Tuning a Nanobody Against an Actinomycete Acyl Carrier Protein

A helical leucine lies at the heart of the modelled binding site on this acyl carrier protein from Actinomycetes. Other leucines and valines form a hydrophobic patch around it, edged by glutamates and loops. All structures and binding outcomes described here come from computational prediction rather than measurement.

The target sequence is: MRTDPVQAPTPTTPPTERDPIAVSATSSPQQNTTEIETGLLAFLESRVKVPVDPETDLFASGAVTSLFSLELVVHVETAYGVAVGGADLTLDNFRTVRAMTALVGRLRADTTGGTDA

The starting nanobody is: QVQLQESGGGLVQAGGSLRLSCAASGYLSEDTDMGWYRQAPGKEREFVAAIFRKGRTMYADSVKGRFTISRDNAKNTVYLQMNSLKPEDTAVYYCAALEVTPSGRYEYWGQGTQVTVSS

A model of the two together, with the target as the first chain:
Amino acid sequence: MRTDPVQAPTPTTPPTERDPIAVSATSSPQQNTTEIETGLLAFLESRVKVPVDPETDLFASGAVTSLFSLELVVHVETAYGVAVGGADLTLDNFRTVRAMTALVGRLRADTTGGTDA
Amino acid sequence: QVQLQESGGGLVQAGGSLRLSCAASGYLSEDTDMGWYRQAPGKEREFVAAIFRKGRTMYADSVKGRFTISRDNAKNTVYLQMNSLKPEDTAVYYCAALEVTPSGRYEYWGQGTQVTVSS
Repeated sequence: MRTDPVQAPTPTTPPTERDPIAVSATSSPQQNTTEIETGLLAFLESRVKVPVDPETDLFASGAVTSLFSLELVVHVETAYGVAVGGADLTLDNFRTVRAMTALVGRLRADTTGGTDA
Repeated sequence: QVQLQESGGGLVQAGGSLRLSCAASGYLSEDTDMGWYRQAPGKEREFVAAIFRKGRTMYADSVKGRFTISRDNAKNTVYLQMNSLKPEDTAVYYCAALEVTPSGRYEYWGQGTQVTVSS
């Protein structure tokens, strides 16, 4: 070492402890966006028998062939423990898996006392 | 065990209005989600409007602002008020209900009522 003090490597080389079960930072939300998205994709594939990705427009693709739009709303509420109402109850919020995932994340923040306003 | 019966369809000039009714018979919980779908000749059935528990509503973009869904629980009836009708609204309109219980999910459909919008 010539002139610099020891530049210690950060002892915070990330052990698993930043993540002691991968949920230690915010244990209130039990499912992250990846888990919600994966669950919604699985639900849809069991219903429509075709591959669906997170950006697939469920209504333009013909996935809405019967009561499916009502079923989507009911499924989101029951599977993720949220209530969708008011301005959030729009077709756009159920049009894609990505949109439903964002909706669930937002509603959980509101209902668990994480209200932003 | 539940039967849904639509009424109120017919022929109307573009720009006109119609009110559809859907009467439910049998044991249908007032918490049951209900809606309207439509099917034009040669097309797939498409979502129009829904009414959920606690009176929450949802609409297809093509009808938002023109159609209003409502429910009268005392009469066990759902309504679709259709204003500013366009020829593109011509279709058979179906009432539907979705009941989800611990023992299963149950779909109920009406027979359909024709709506024809002439230009």

Numbering is sequential along each chain and follows no antibody scheme. Initially, the target's central leucine, L70, meets binder Y37, F47, A50 and L98. The binder's CDR2 reaches target V73, E77 and the loop around L89, while CDR3 lies against L67 and E71. Each mutant is built from and compared with the template, the best design so far.

G35→I ranks far lower than the starting template. This CDR1 glycine only grazes target L70, and with isoleucine the nanobody has no reliable predicted placement. A branched side chain probably lacks room here.

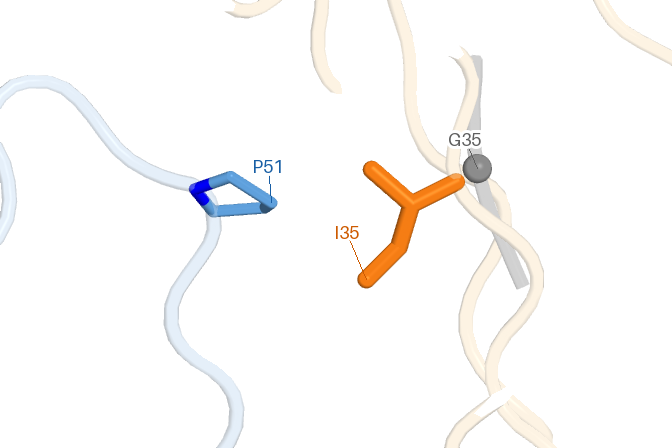
G35→I is shown with target P51, the old binder overlaid on the new pose, with the old residue gray, the new orange and the target's blue. Here and below, any dashes link polar atoms that lie close in one sampled model; a bond that most other predictions lack is treated as absent in the text.

M34→I leaves computed binding about the same. Either side chain at this CDR1 position makes only marginal contact with target L70. Binder Y37, F47 and A50 lose their packing against that leucine without evident cost, and the template keeps methionine.

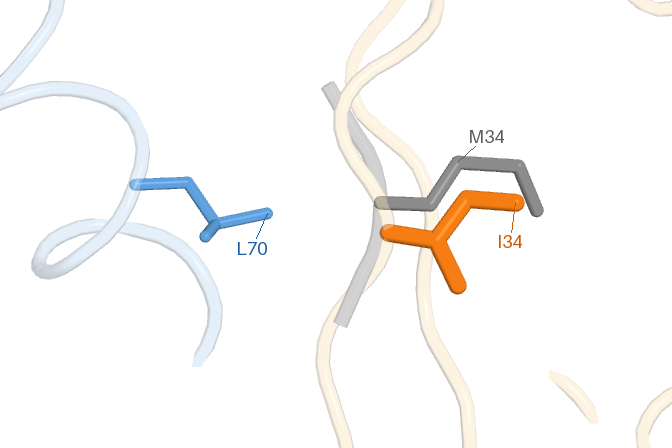
M34→I is shown with target L70.

With V100→L, computed binding goes up. In CDR3, valine scarcely reaches target V74, whereas leucine packs against it. The extra carbon plausibly closes a gap over the hydrophobic face of the helix. L100 enters the template.

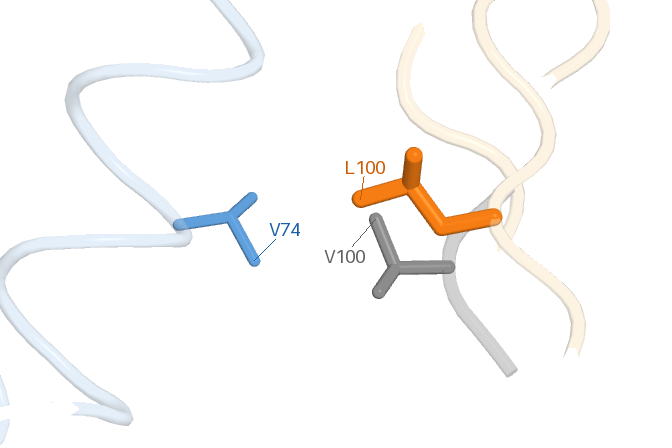
V100→L appears with target V74.

R53→K + G55→D is a better predicted binder. In CDR2, R53 only brushes target E77, and K53, G55 and D55 have no persistent target contact. The contacts therefore do not explain the gain, and neither mutation can be credited alone. Both are carried forward.

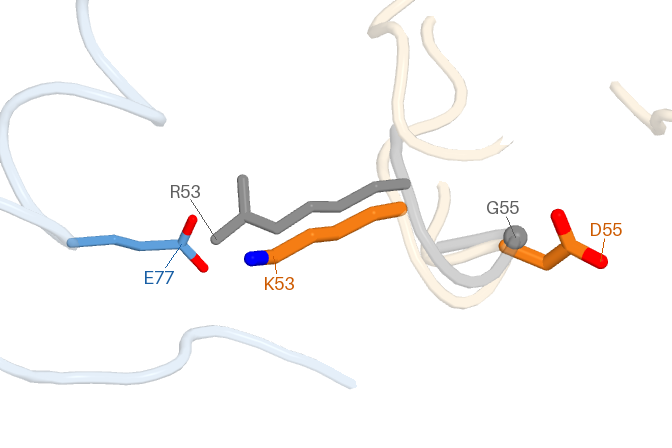
R53→K + G55→D is drawn with target E77.

D33→P is computed to be favorable. The CDR1 aspartate lies at the limit of contact with target L70 and V74, while proline rests against both. A nonpolar ring likely suits this patch better than a carboxylate, which is costly to withdraw from water. Binder D61 loses its salt bridge to target R95, but P33 nonetheless joins the template.

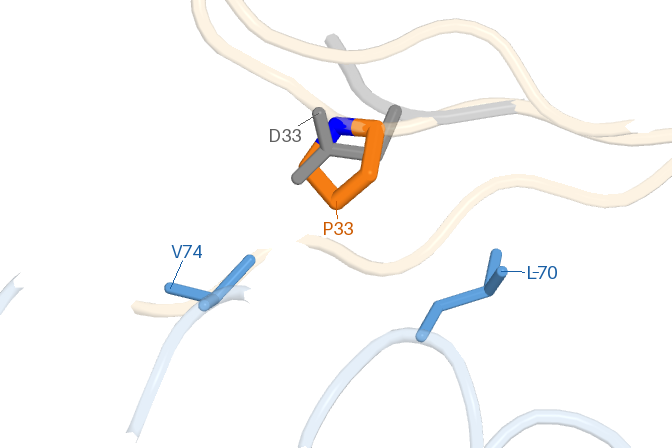
D33→P is shown with target L70 and V74.

M58→S is predicted to bind far worse. The CDR2 methionine spans target V73, L89, T90 and L91, linking helix and loop. Serine hydrogen-bonds to the L89 backbone but packs only against that residue. The polar bond apparently cannot replace the lost nonpolar coverage, so M58 stays.

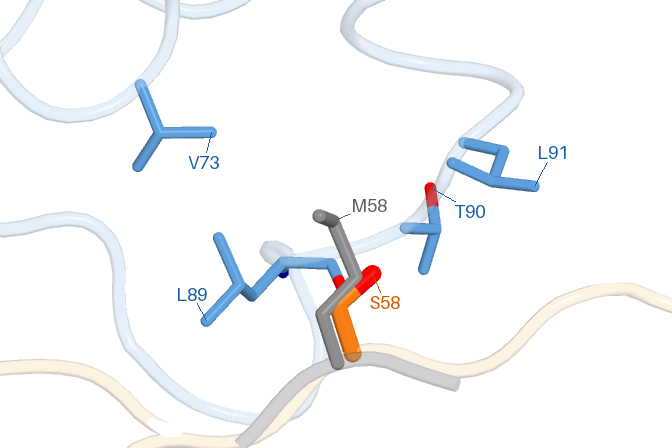
M58→S appears with target V73, L89, T90 and L91.

For G35→Y + R105→G, computed binding goes down sharply. The mutations add a large ring beside target L70 and remove the CDR3 arginine that pairs with target E71, and no dependable binding arrangement emerges. Crowding at position 35 would agree with the isoleucine result, though this mutant cannot separate the two effects. Neither mutation is kept.

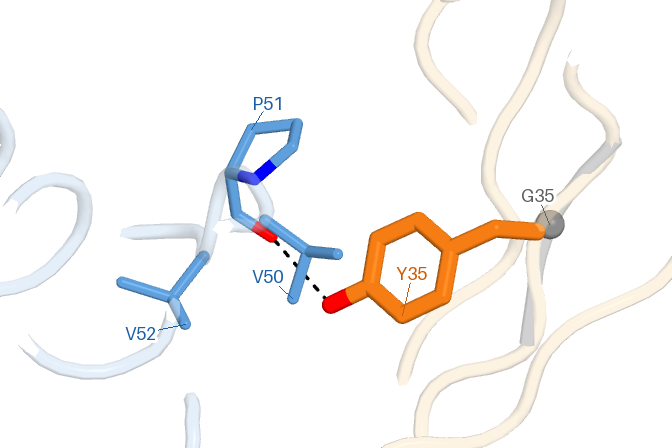
G35→Y is shown with target V50, P51 and V52, the old binder overlaid on the new pose.

K54→E ranks about level with the template and is not adopted. Neither residue at this CDR2 position engages the target consistently, which may explain why even a charge reversal is tolerated.

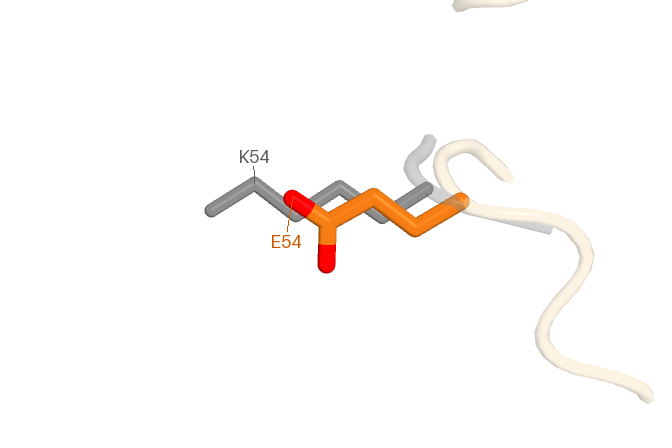
K54→E is shown with no target residue near enough to draw.

R56→K + E107→S is a much poorer predicted binder and is set aside. In CDR2, R56 forms a salt bridge with target E77 and a hydrogen bond to the V84 backbone. Lysine retains the hydrogen bond and lies against target G85 and G86, but loses the bridge. In CDR3, S107 still contacts target L67, while binder R105 loses both its packing and its salt bridge with E71. Binder F47 gains contact with target F59 and S69, and binder D61 pairs again with target R95. These gains seem not to offset the lost glutamate partners, although each mutation's share is unknown.

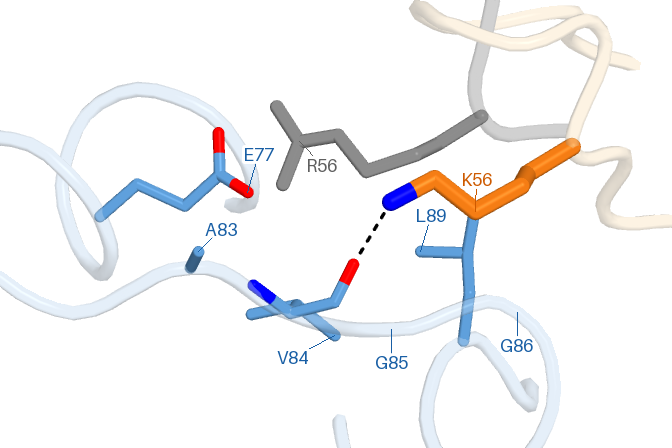
R56→K is drawn with target E77, A83, V84, G85, G86 and L89.

L98→F is computed to be unfavorable. The CDR3 leucine sits against target L70 and E71, and phenylalanine extends to V74 as well. However, the nanobody shifts, its L100 loses V74, and like charges approach: binder R105 nears target R47, and binder E107 nears target E71. The ring may be too bulky for the existing fit, and leucine remains.

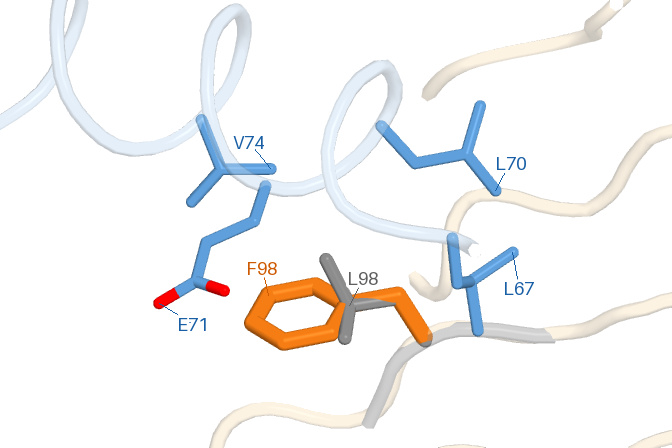
L98→F is shown with target L67, L70, E71 and V74, the old binder overlaid on the new pose.

With E30→S + G104→S, computed binding is essentially unchanged. These CDR1 and CDR3 positions hold no lasting target contact before or after mutation, and the template stands.

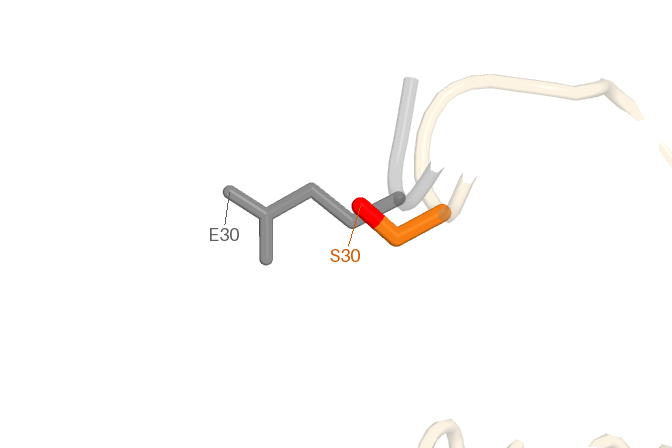
E30→S appears without any target residue in drawing range.

Y59→L is predicted to bind about as well as the template, which is retained. The CDR2 tyrosine merely skims target L91, so the loss of that contact with leucine seems to matter little.

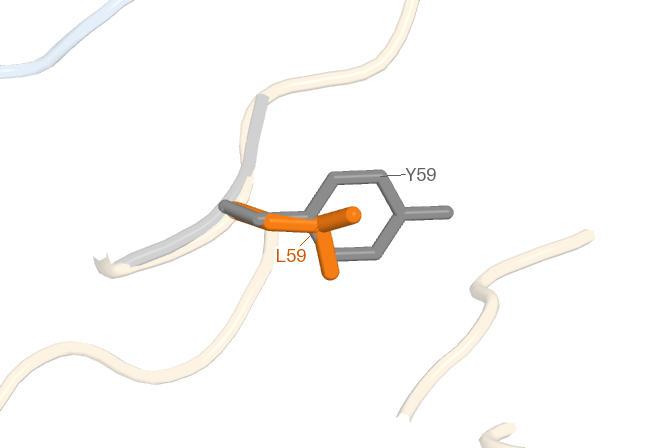
Y59→L is shown with the old binder overlaid on the new pose and no target residue close enough to draw.

R56→F + A97→L ranks far lower and is discarded. Phenylalanine settles against target G85 and G86, but its ring supplies neither the salt bridge to E77 nor the hydrogen bond to V84. In CDR3, position 97 has only glancing contact with target L67 either way. Losing arginine's polar bonds is the likelier cause, though the added bulk at 97 may contribute.

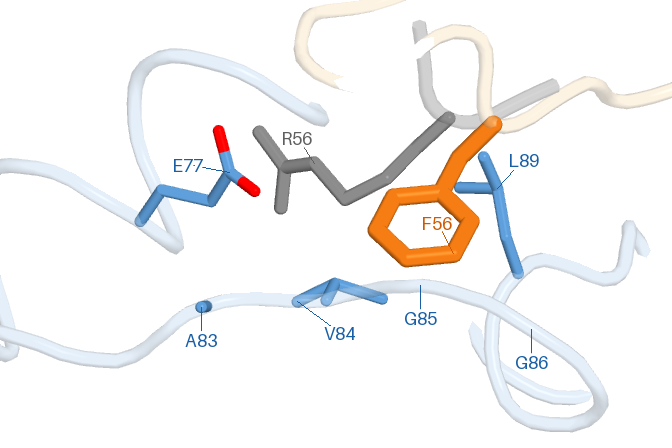
R56→F appears with target E77, A83, V84, G85, G86 and L89.

M34→T + F52→W is computed to be strongly unfavorable. In CDR2, F52 covers target L70, V73 and L89. Tryptophan keeps V73 and L89 but trades L70 for packing and a hydrogen bond with E77, while T34 loses methionine's faint contact with L70. Elsewhere, binder A50 gains L70, R56 loses its bond to target V84, and M58 loses target T90. The larger ring may disturb its neighbors, but an effect of threonine cannot be excluded. The template takes neither mutation.

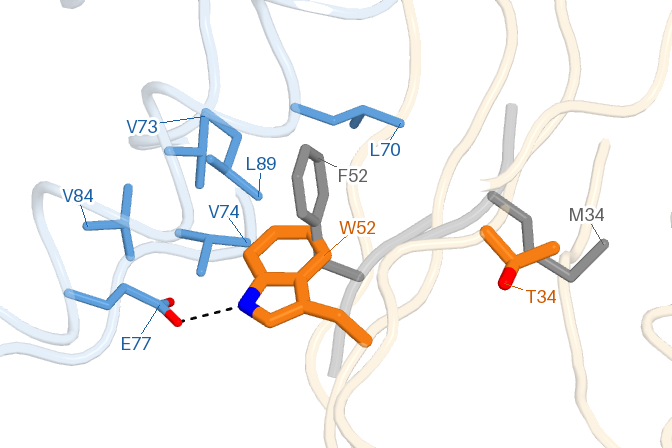
M34→T + F52→W is drawn with target L70, V73, V74, E77, V84 and L89.

With M58→I, computed binding goes down. Isoleucine preserves the contacts with target L89, T90 and L91 but, like serine, misses V73. Hydrophobicity alone appears insufficient without the reach of methionine, which is retained.

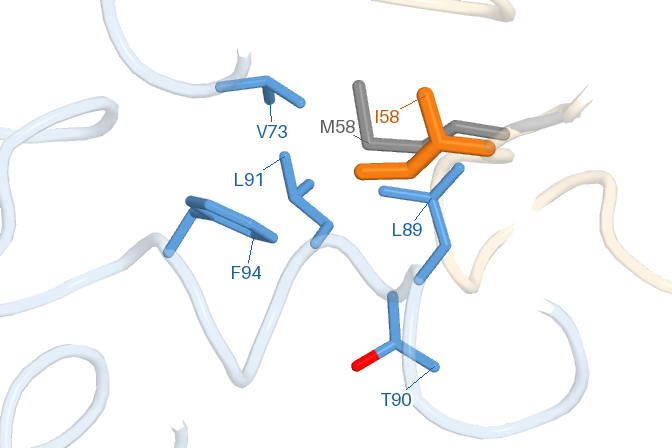
M58→I is shown with target V73, L89, T90, L91 and F94.

E99→P is a poorer predicted binder and is not carried forward. Neither residue holds a stable target contact, yet their CDR3 neighbors change partners. Binder L100 loses target V74, and R105 gives up its packing and salt bridge with target E71 to lie against V74. Proline's constrained backbone probably reshapes the loop.

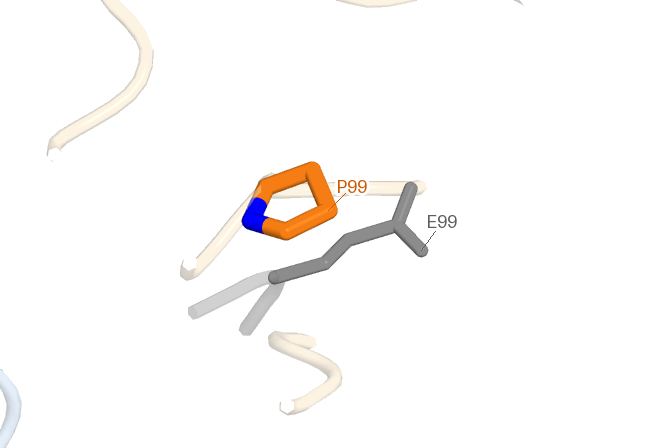
E99→P is shown with no target residue near enough to include.

R56→I + M58→W is predicted to bind much worse. Isoleucine contacts target L89 but forfeits the bonds to E77 and V84, while tryptophan keeps methionine's partners and adds target F94. Binder K53 now pairs with E77, and binder R105 approaches the similarly charged target R47. The new contacts apparently fail to compensate for losing R56, although tryptophan's size could carry its own cost. The template is unchanged.

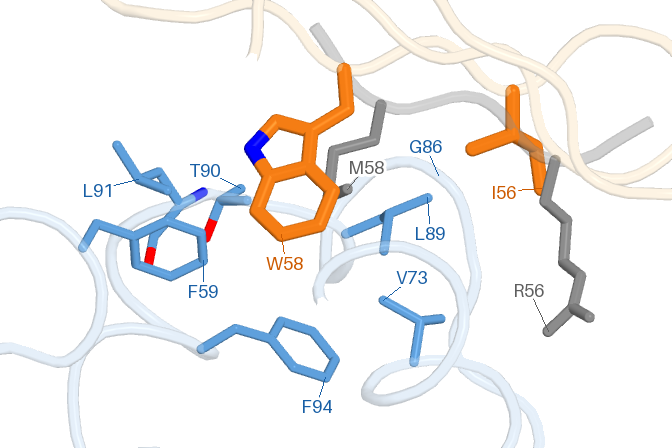
R56→I + M58→W appears with target F59, V73, G86, L89, T90, L91 and F94.

R105→T ranks lower. Arginine lies along target E71 and forms a salt bridge with it, whereas the short, neutral threonine hardly reaches it. This single mutation suggests that the pairing contributes to predicted binding, and R105 stays.

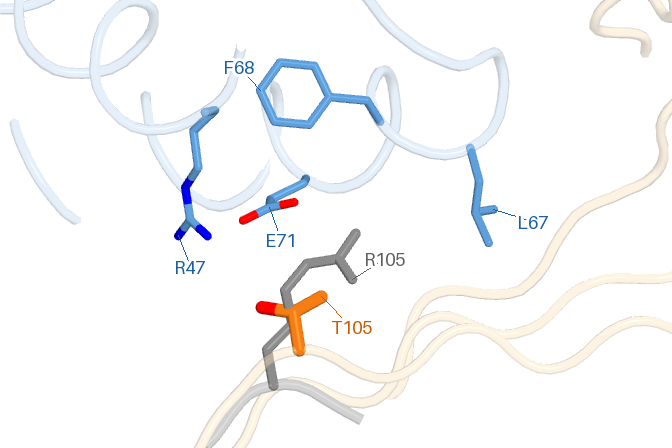
R105→T is drawn with target R47, L67, F68 and E71.

The best design overall carries D33→P + R53→K + G55→D + V100→L. It ranks far higher than the starting nanobody, and its interface is predicted with moderate confidence.

Its sequence is: QVQLQESGGGLVQAGGSLRLSCAASGYLSEDTPMGWYRQAPGKEREFVAAIFKKDRTMYADSVKGRFTISRDNAKNTVYLQMNSLKPEDTAVYYCAALELTPSGRYEYWGQGTQVTVSS

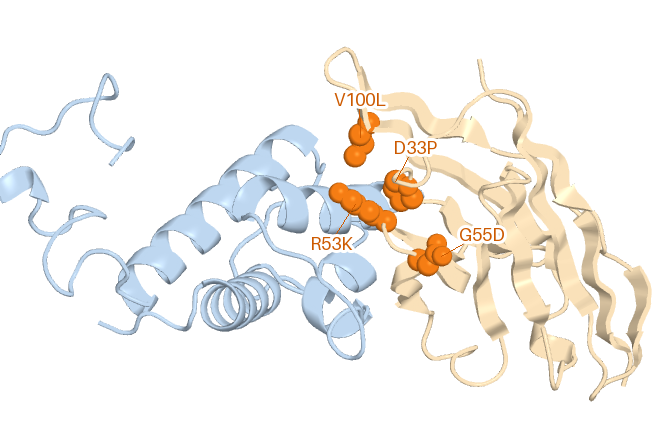
The whole final complex is shown with the target pale blue, the binder pale orange and the side chains that differ from the start as orange spheres.

Against this target, the predictions favor closely fitted nonpolar side chains over the hydrophobic patch. Binder P33 covers target L70 and V74, L100 reaches V74, and leucine suits position 98 better than phenylalanine. F52 supplies a ring over target L70, V73 and L89, while the long, flexible M58 connects V73 to the adjoining loop. Framework Y37 and W109 contact target S66 and L67, and F47 contacts L91, though alternatives at those positions are untested.

At the acidic edges, the predictions favor arginines: binder R105 for target E71, and R56 for E77 and the V84 backbone, although the evidence for R56 comes only from double mutants. Binder K53 and D55 are favored as a pair for reasons that remain unclear. The changes to avoid are bulky replacements for G35, shorter side chains at 58, proline at 99, the combination of T34 with W52, and removal of either arginine.